The target is a bacterial DUF427 domain-containing protein.

Target sequence: MPRAIWNGRVIAESDDTVVVEGNHYFPRDAVRSEYLRASEKHTICVWKGRASYFSLQAEDERAEDAAWFYPKPFRPAARIGGRVAFGSGITIGE

Starting nanobody, numbered sequentially like the target: QVQLVESGGGLVQVGGSLRLSCVVSGSTFDDGSVGWYRQAPGKRREMVADILSDGWPLYAGSVKGRFTISRDNAKKTSYLQMNNVKPEDTGVYYCRLINGKSYWGQGTQVTVSS

Every structure and binding outcome here is a computed prediction, not a measurement.

Problem: The binder's Leu58, in the CDR2 loop, rests against the target's Leu36 and Phe54. What happens to binding with p.Leu58Ser?

Solution: Predicted binding deteriorates sharply, and the model cannot place the binder reliably. Small, polar serine probably leaves bare the oily patch that leucine covers. The starting design remains the running best.

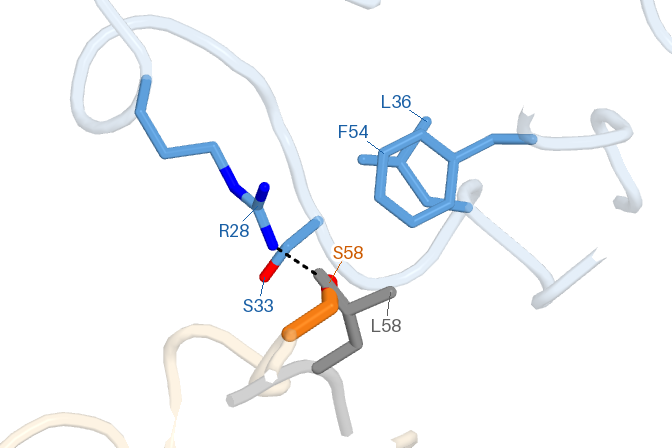
The p.Leu58Ser swap near target Leu36 and Phe54, with the old side chain gray, the new one orange and target residues blue. Throughout, dashed lines are the polar contacts of just the one model drawn; the description keeps to bonds found in a majority of the models.

Problem: Suppose the binder takes p.Asp50Tyr + p.Leu58Pro. Its Asp50, also in CDR2, only grazes target Ala38, while Leu58 covers target Leu36 and Phe54. What happens to binding?

Solution: Predicted binding decreases steeply, with no dependable pose. Tyrosine adds bulk and proline constrains the backbone, so either could be responsible. Neither is kept.

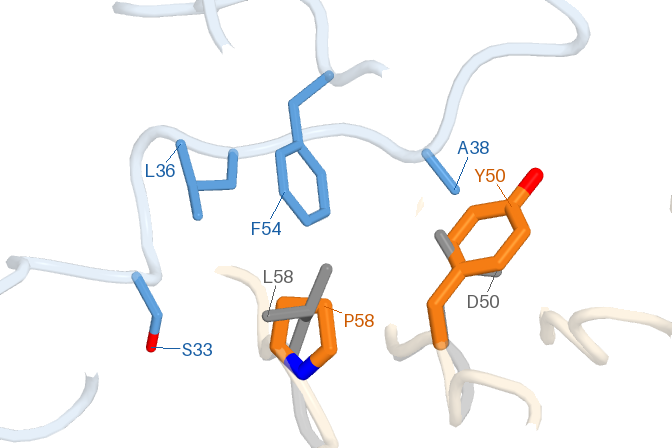
The p.Asp50Tyr + p.Leu58Pro variant laid onto the earlier pose, with target Leu36, Ala38 and Phe54.

Problem: Assume p.Leu52Thr + p.Tyr59Gln are introduced in CDR2. Binder Leu52 leans on target Phe54 and Phe69, and binder Tyr59 brushes target Ser33 and Glu34. Is binding predicted to drop?

Solution: No, it is predicted to rise substantially, and both swaps enter the running best. Thr52 keeps the contact with Phe69, Gln59 stays peripheral, and the binder's Trp56 now reaches target Val31. Smaller side chains may let the loop settle more snugly, though this trial cannot divide the credit.

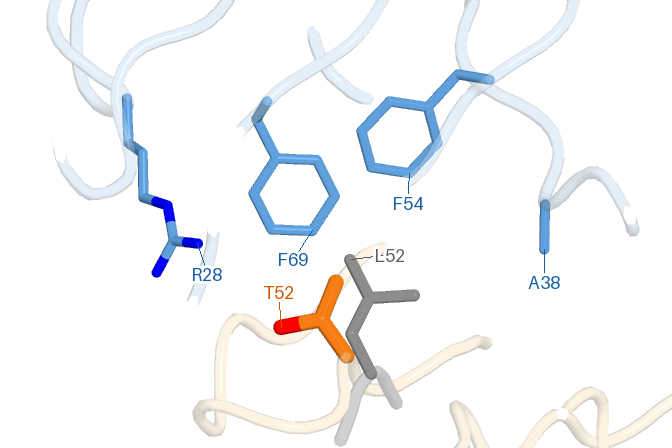
The p.Leu52Thr swap beside target Phe54 and Phe69.

Problem: The binder's Gly100, in CDR3, has no lasting contact with the target. What is the verdict on p.Gly100Ala?

Solution: Beneficial, the model predicts, and the swap joins the running best. Ala100 lightly touches target Glu40, His42 and Arg50. Such faint contacts explain little, but alanine is less flexible than glycine and may steady the loop.

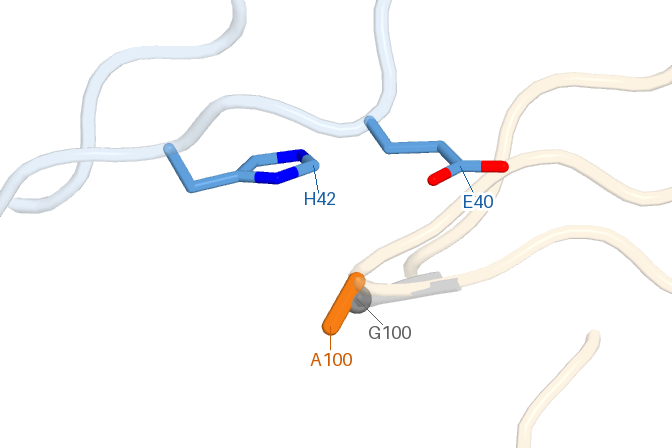
The p.Gly100Ala swap near target Glu40 and His42.

Problem: In the running best, Thr52 meets both target Phe54 and Phe69, while binder Trp56 spreads across target Arg28, Val31, Leu36, Phe54 and Val84. Does p.Thr52Phe + p.Trp56Tyr strengthen binding?

Solution: No, predicted binding gets much weaker and the pose becomes uncertain. Phenylalanine may crowd the target's two rings, and tyrosine offers less nonpolar surface than tryptophan. Both are dropped.

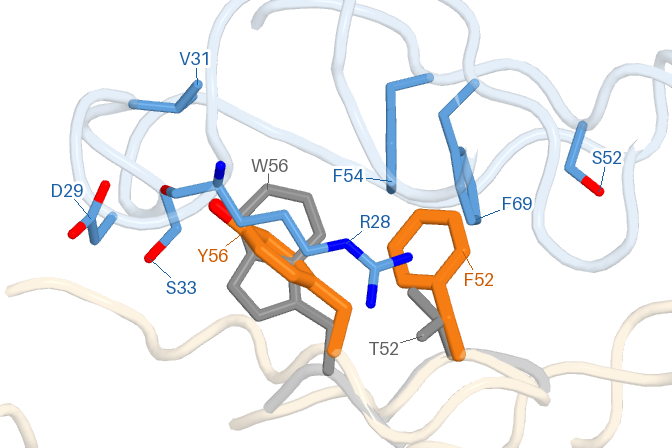
The p.Thr52Phe + p.Trp56Tyr variant laid onto the earlier pose, with target Arg28, Val31, Phe54 and Phe69.

Problem: Binder Asp50 makes only glancing contact with target Ala38. Does p.Asp50Ser tend to improve or spoil binding?

Solution: It is predicted to spoil it badly, leaving no trustworthy pose, so Asp50 stays. The contacts do not explain a loss this large. Perhaps the aspartate supports the binder's own loop structure.

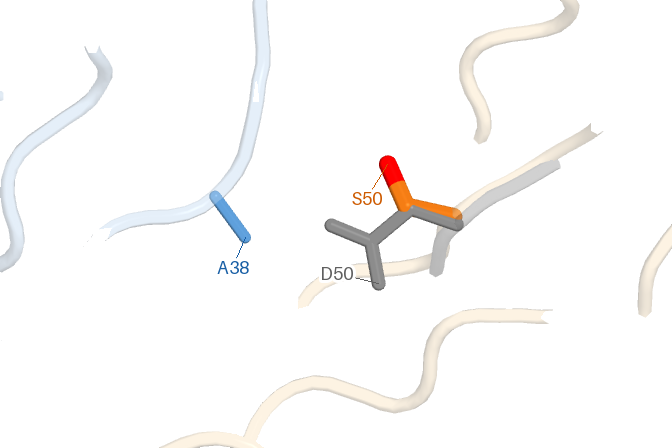
The p.Asp50Ser variant laid onto the earlier pose, beside target Ala38.

Problem: Binder Asp31, in CDR1, skims target Arg50. Binder Ser102, in CDR3, makes backbone and side-chain hydrogen bonds to target Glu40. What happens with p.Asp31Pro + p.Ser102Thr?

Solution: Binding probably deteriorates, and the pair is set aside. Both new residues keep the old contacts, but the binder loses its Arg96 salt bridge to target Glu40 and its Asn99 hydrogen bond to target Arg50. Either swap may nudge CDR3 out of alignment.

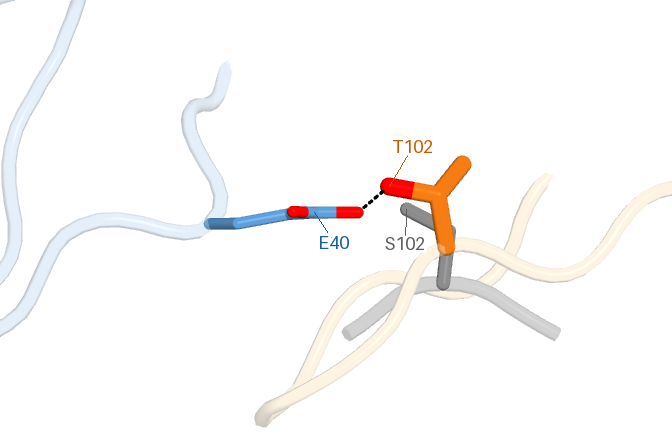
The p.Ser102Thr swap beside target Glu40.

Problem: Next comes p.Ser33Leu + p.Leu58Trp. The binder's Ser33, in CDR1, just reaches target Ala38, and its Leu58 now sits against the target's own Ser33 and Phe54. What happens to binding?

Solution: Predicted binding decreases sharply, and no clear docking emerges. Both side chains grow, so crowding at either site is plausible. The running best is unchanged.

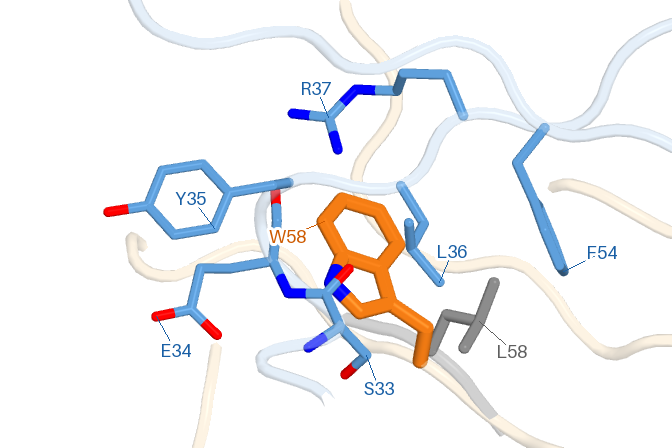
The p.Leu58Trp swap laid onto the earlier pose, with target Ser33, Leu36 and Phe54.

Problem: Assume p.Leu58Thr alone replaces the leucine lying against target Ser33 and Phe54. Is binding predicted to drop?

Solution: Yes, it is predicted to drop a long way, and the binder's placement is unreliable. Like serine, threonine shortens the side chain and adds a hydroxyl, which probably suits the face of Phe54 poorly. Leu58 stays.

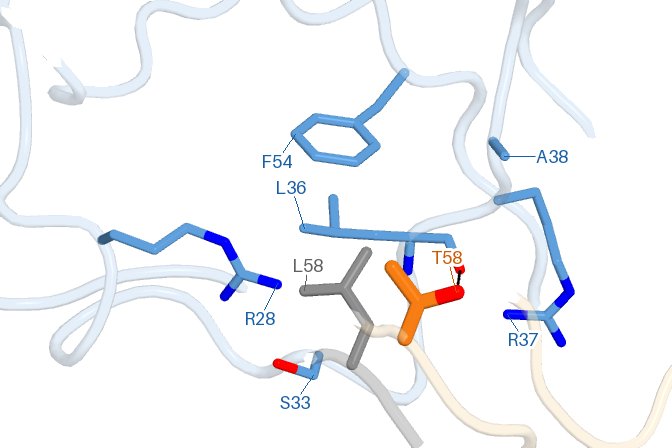
The p.Leu58Thr swap near target Ser33, Leu36 and Phe54.

Problem: Binder Asp50 grazes target Ala38, and binder Asn99, in CDR3, hydrogen-bonds to target Arg50. What is the verdict on p.Asp50Leu + p.Asn99Thr?

Solution: Strongly detrimental in the prediction, with no settled pose, and neither swap is kept. Losing Asp50 could be enough, given the serine result, although threonine may also be too short to reach Arg50.

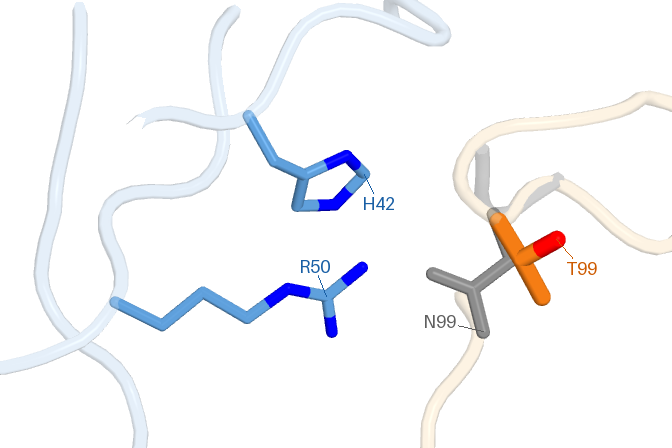
The p.Asn99Thr swap laid onto the earlier pose, with target His42 and Arg50.

Problem: Does p.Asn99Arg, which replaces the binder's hydrogen-bond partner for target Arg50, strengthen binding?

Solution: No, predicted binding gets weaker, so Asn99 stays. Arg99 loses the bond and only brushes target Glu40 and His42, while binder Ile98 comes off target Ala38. Binder Asp50 gains a hydrogen bond to the Ala38 backbone and binder Lys64 a salt bridge to target Glu34, but these do not compensate. Repulsion between the two arginines is a likely cause.

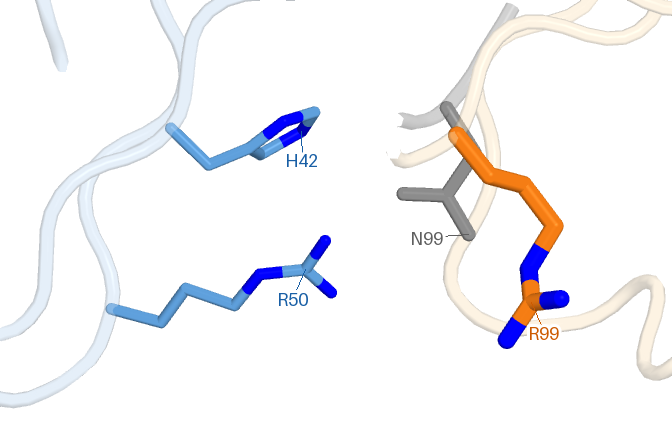
The p.Asn99Arg swap near target His42 and Arg50.

Problem: Binder Leu58 contacts target Ser33 and Phe54, and binder Asn99 bonds to target Arg50. Does p.Leu58Trp + p.Asn99Asp tend to improve or spoil binding?

Solution: It is predicted to spoil it severely, with no convincing pose, and the pair is discarded. Aspartate should complement an arginine, so suspicion falls on the bulky tryptophan, though it is not tested alone.

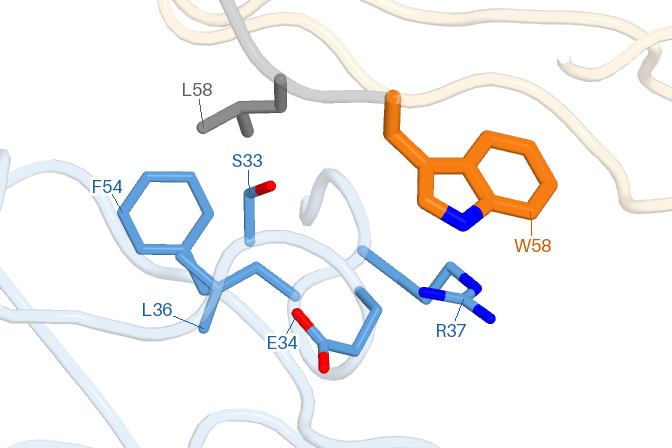
The p.Leu58Trp swap among target Ser33, Leu36 and Phe54.

Problem: Binder Leu58 lies against target Ser33 and Phe54, while its neighbor Gln59 skims target Ser33 and Glu34. What happens with p.Leu58Phe + p.Gln59Leu?

Solution: Binding probably deteriorates a great deal, and the model cannot settle on a pose. A rigid ring may not fit leucine's space, and Leu59 brings an oily group to a polar edge. Neither carries forward.

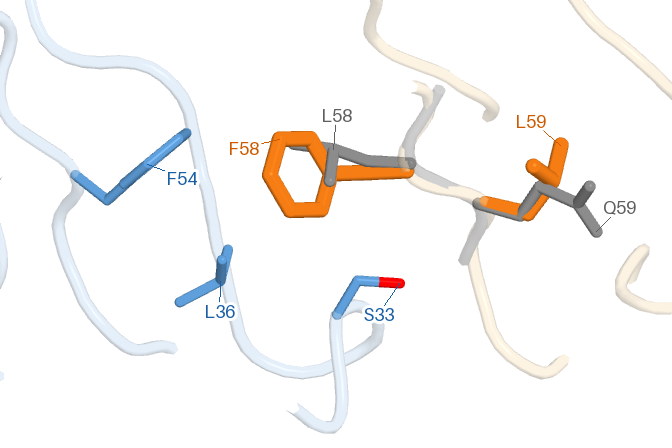
The p.Leu58Phe + p.Gln59Leu variant laid onto the earlier pose, with target Ser33, Leu36 and Phe54.

Problem: Suppose p.Leu58Val + p.Asn99Asp go in, replacing the leucine against target Ser33 and Phe54 and the asparagine bonded to target Arg50. What happens to binding?

Solution: Predicted binding stays about put, and the running best stands. Asp99 forms a salt bridge with Arg50, Val58 holds Ser33 but loses Phe54, and binder Ile98 slips off target Ala38. Gains and losses may cancel. Valine resembles threonine without the hydroxyl, which suggests that position 58 needs to be compact and nonpolar. The result also points to tryptophan as the trouble in the earlier Asp99 pair.

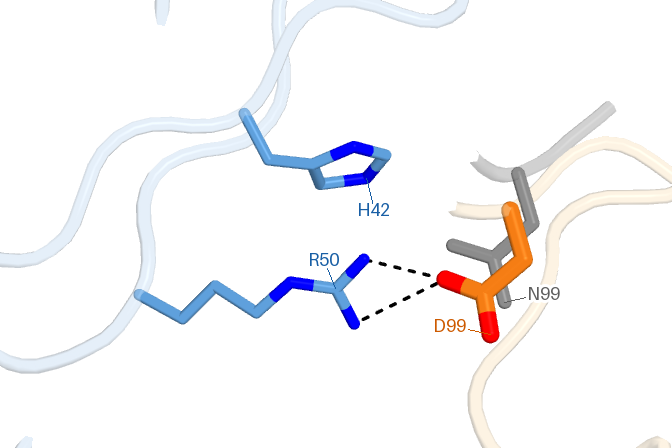
The p.Asn99Asp swap beside target His42 and Arg50.

Problem: Assume p.Asp54Tyr + p.Trp56Tyr are introduced in CDR2. Binder Asp54 forms a salt bridge with target Arg28 and rests on target Pro71, while Trp56 covers target Arg28, Val31, Leu36, Phe54 and Val84. Is binding predicted to drop?

Solution: Yes, it is predicted to drop heavily, and the docking is uncertain. The pair removes a negative charge and shrinks a broad ring, either of which could loosen the hold around Arg28. Both original residues stay.

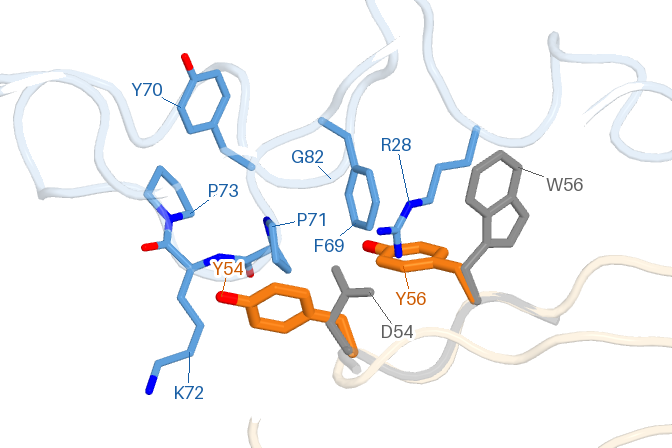
The p.Asp54Tyr + p.Trp56Tyr variant laid onto the earlier pose, with target Arg28, Phe69 and Pro71.

Problem: The binder's Ser33 has only a faint contact with target Ala38. What is the verdict on p.Ser33Phe?

Solution: Highly detrimental, by prediction, with no reliable pose, so serine stays. A light contact need not mean spare room: the ring probably crowds the target or the binder's neighboring loops, as leucine here may also do.

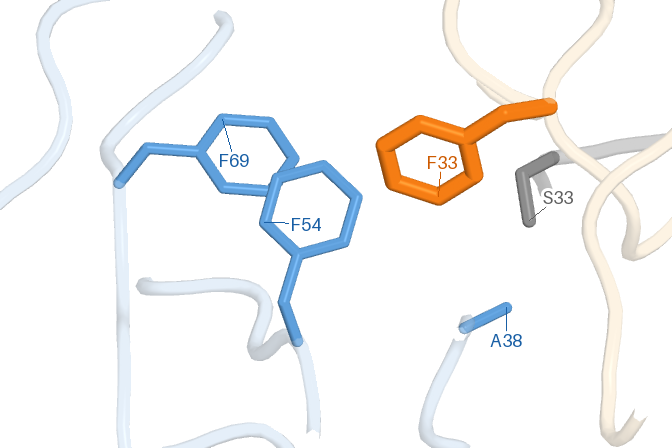
The p.Ser33Phe swap near target Ala38, Phe54 and Phe69.

Problem: Does p.Leu58Tyr, replacing the binder's contact with target Ser33 and Phe54, strengthen binding?

Solution: No, predicted binding gets far weaker and the binder finds no definite position, so Leu58 remains. This swap isolates an aromatic ring at 58 and supports the inference that the site is too tight for one.

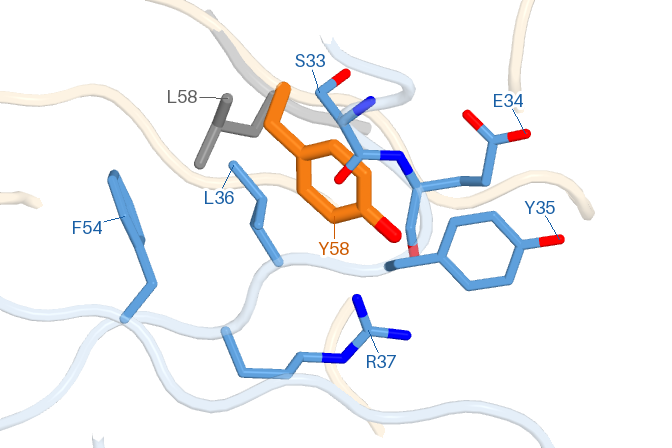
The p.Leu58Tyr variant laid onto the earlier pose, with target Ser33, Leu36 and Phe54.

Problem: Binder Asp54 pairs with target Arg28 and touches target Pro71, and binder Ser102 hydrogen-bonds to target Glu40. Does p.Asp54Arg + p.Ser102Thr tend to improve or spoil binding?

Solution: It is predicted to spoil it greatly, leaving the pose in doubt, and neither swap is kept. Putting a positive charge opposite Arg28 is the likelier cause, although Thr102 also appears in an earlier weakened variant.

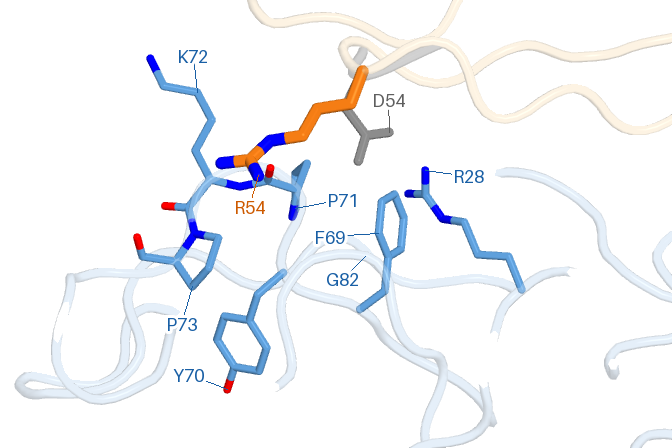
The p.Asp54Arg swap laid onto the earlier pose, with target Arg28, Phe69 and Pro71.

The best design overall carries p.Leu52Thr + p.Tyr59Gln + p.Gly100Ala. It is predicted to bind far better than the start, with a confidently modelled interface.

Final sequence: QVQLVESGGGLVQVGGSLRLSCVVSGSTFDDGSVGWYRQAPGKRREMVADITSDGWPLQAGSVKGRFTISRDNAKKTSYLQMNNVKPEDTGVYYCRLINAKSYWGQGTQVTVSS

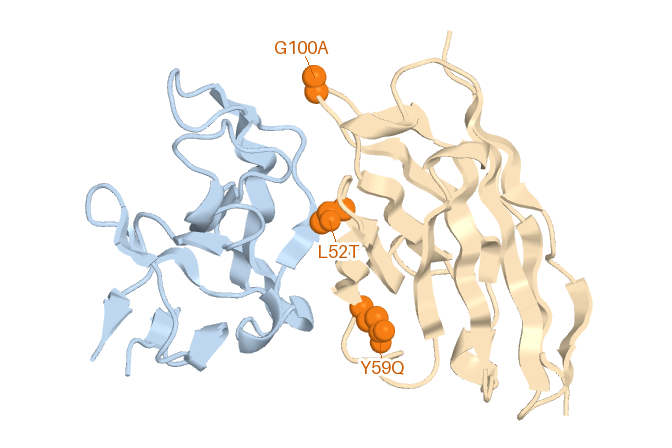
The final complex, with the target pale blue, the binder pale orange and the changed side chains as orange spheres.

What does this target want from a binder? The predictions favor a closely fitted CDR2 over the nonpolar patch around target Phe54. Binder Trp56 supplies the broad ring, Thr52 a small side chain against target Phe54 and Phe69, and Leu58 a compact, oily one. Valine at 58 is tolerated alongside Asp99, but every polar, aromatic or proline replacement comes with a large predicted loss. Binder Asp54 supplies the negative charge for target Arg28. Neither it nor Trp56 is changed alone, so their importance is inferred. In the framework, Met47 rests on target Arg37.

In CDR3, the predictions favor keeping Arg96 and Ser102 as polar partners for target Glu40, with nonpolar Ile98 against target Ala38 and Glu40. Position 99 suits asparagine, or possibly aspartate, facing target Arg50, and position 100 prefers alanine to glycine.

The predictions argue against positive charges opposite the target's arginines, bulk at binder position 33, and replacing binder Asp50. Those last two positions scarcely touch the target, yet a single swap at either is enough to undo the modelled complex.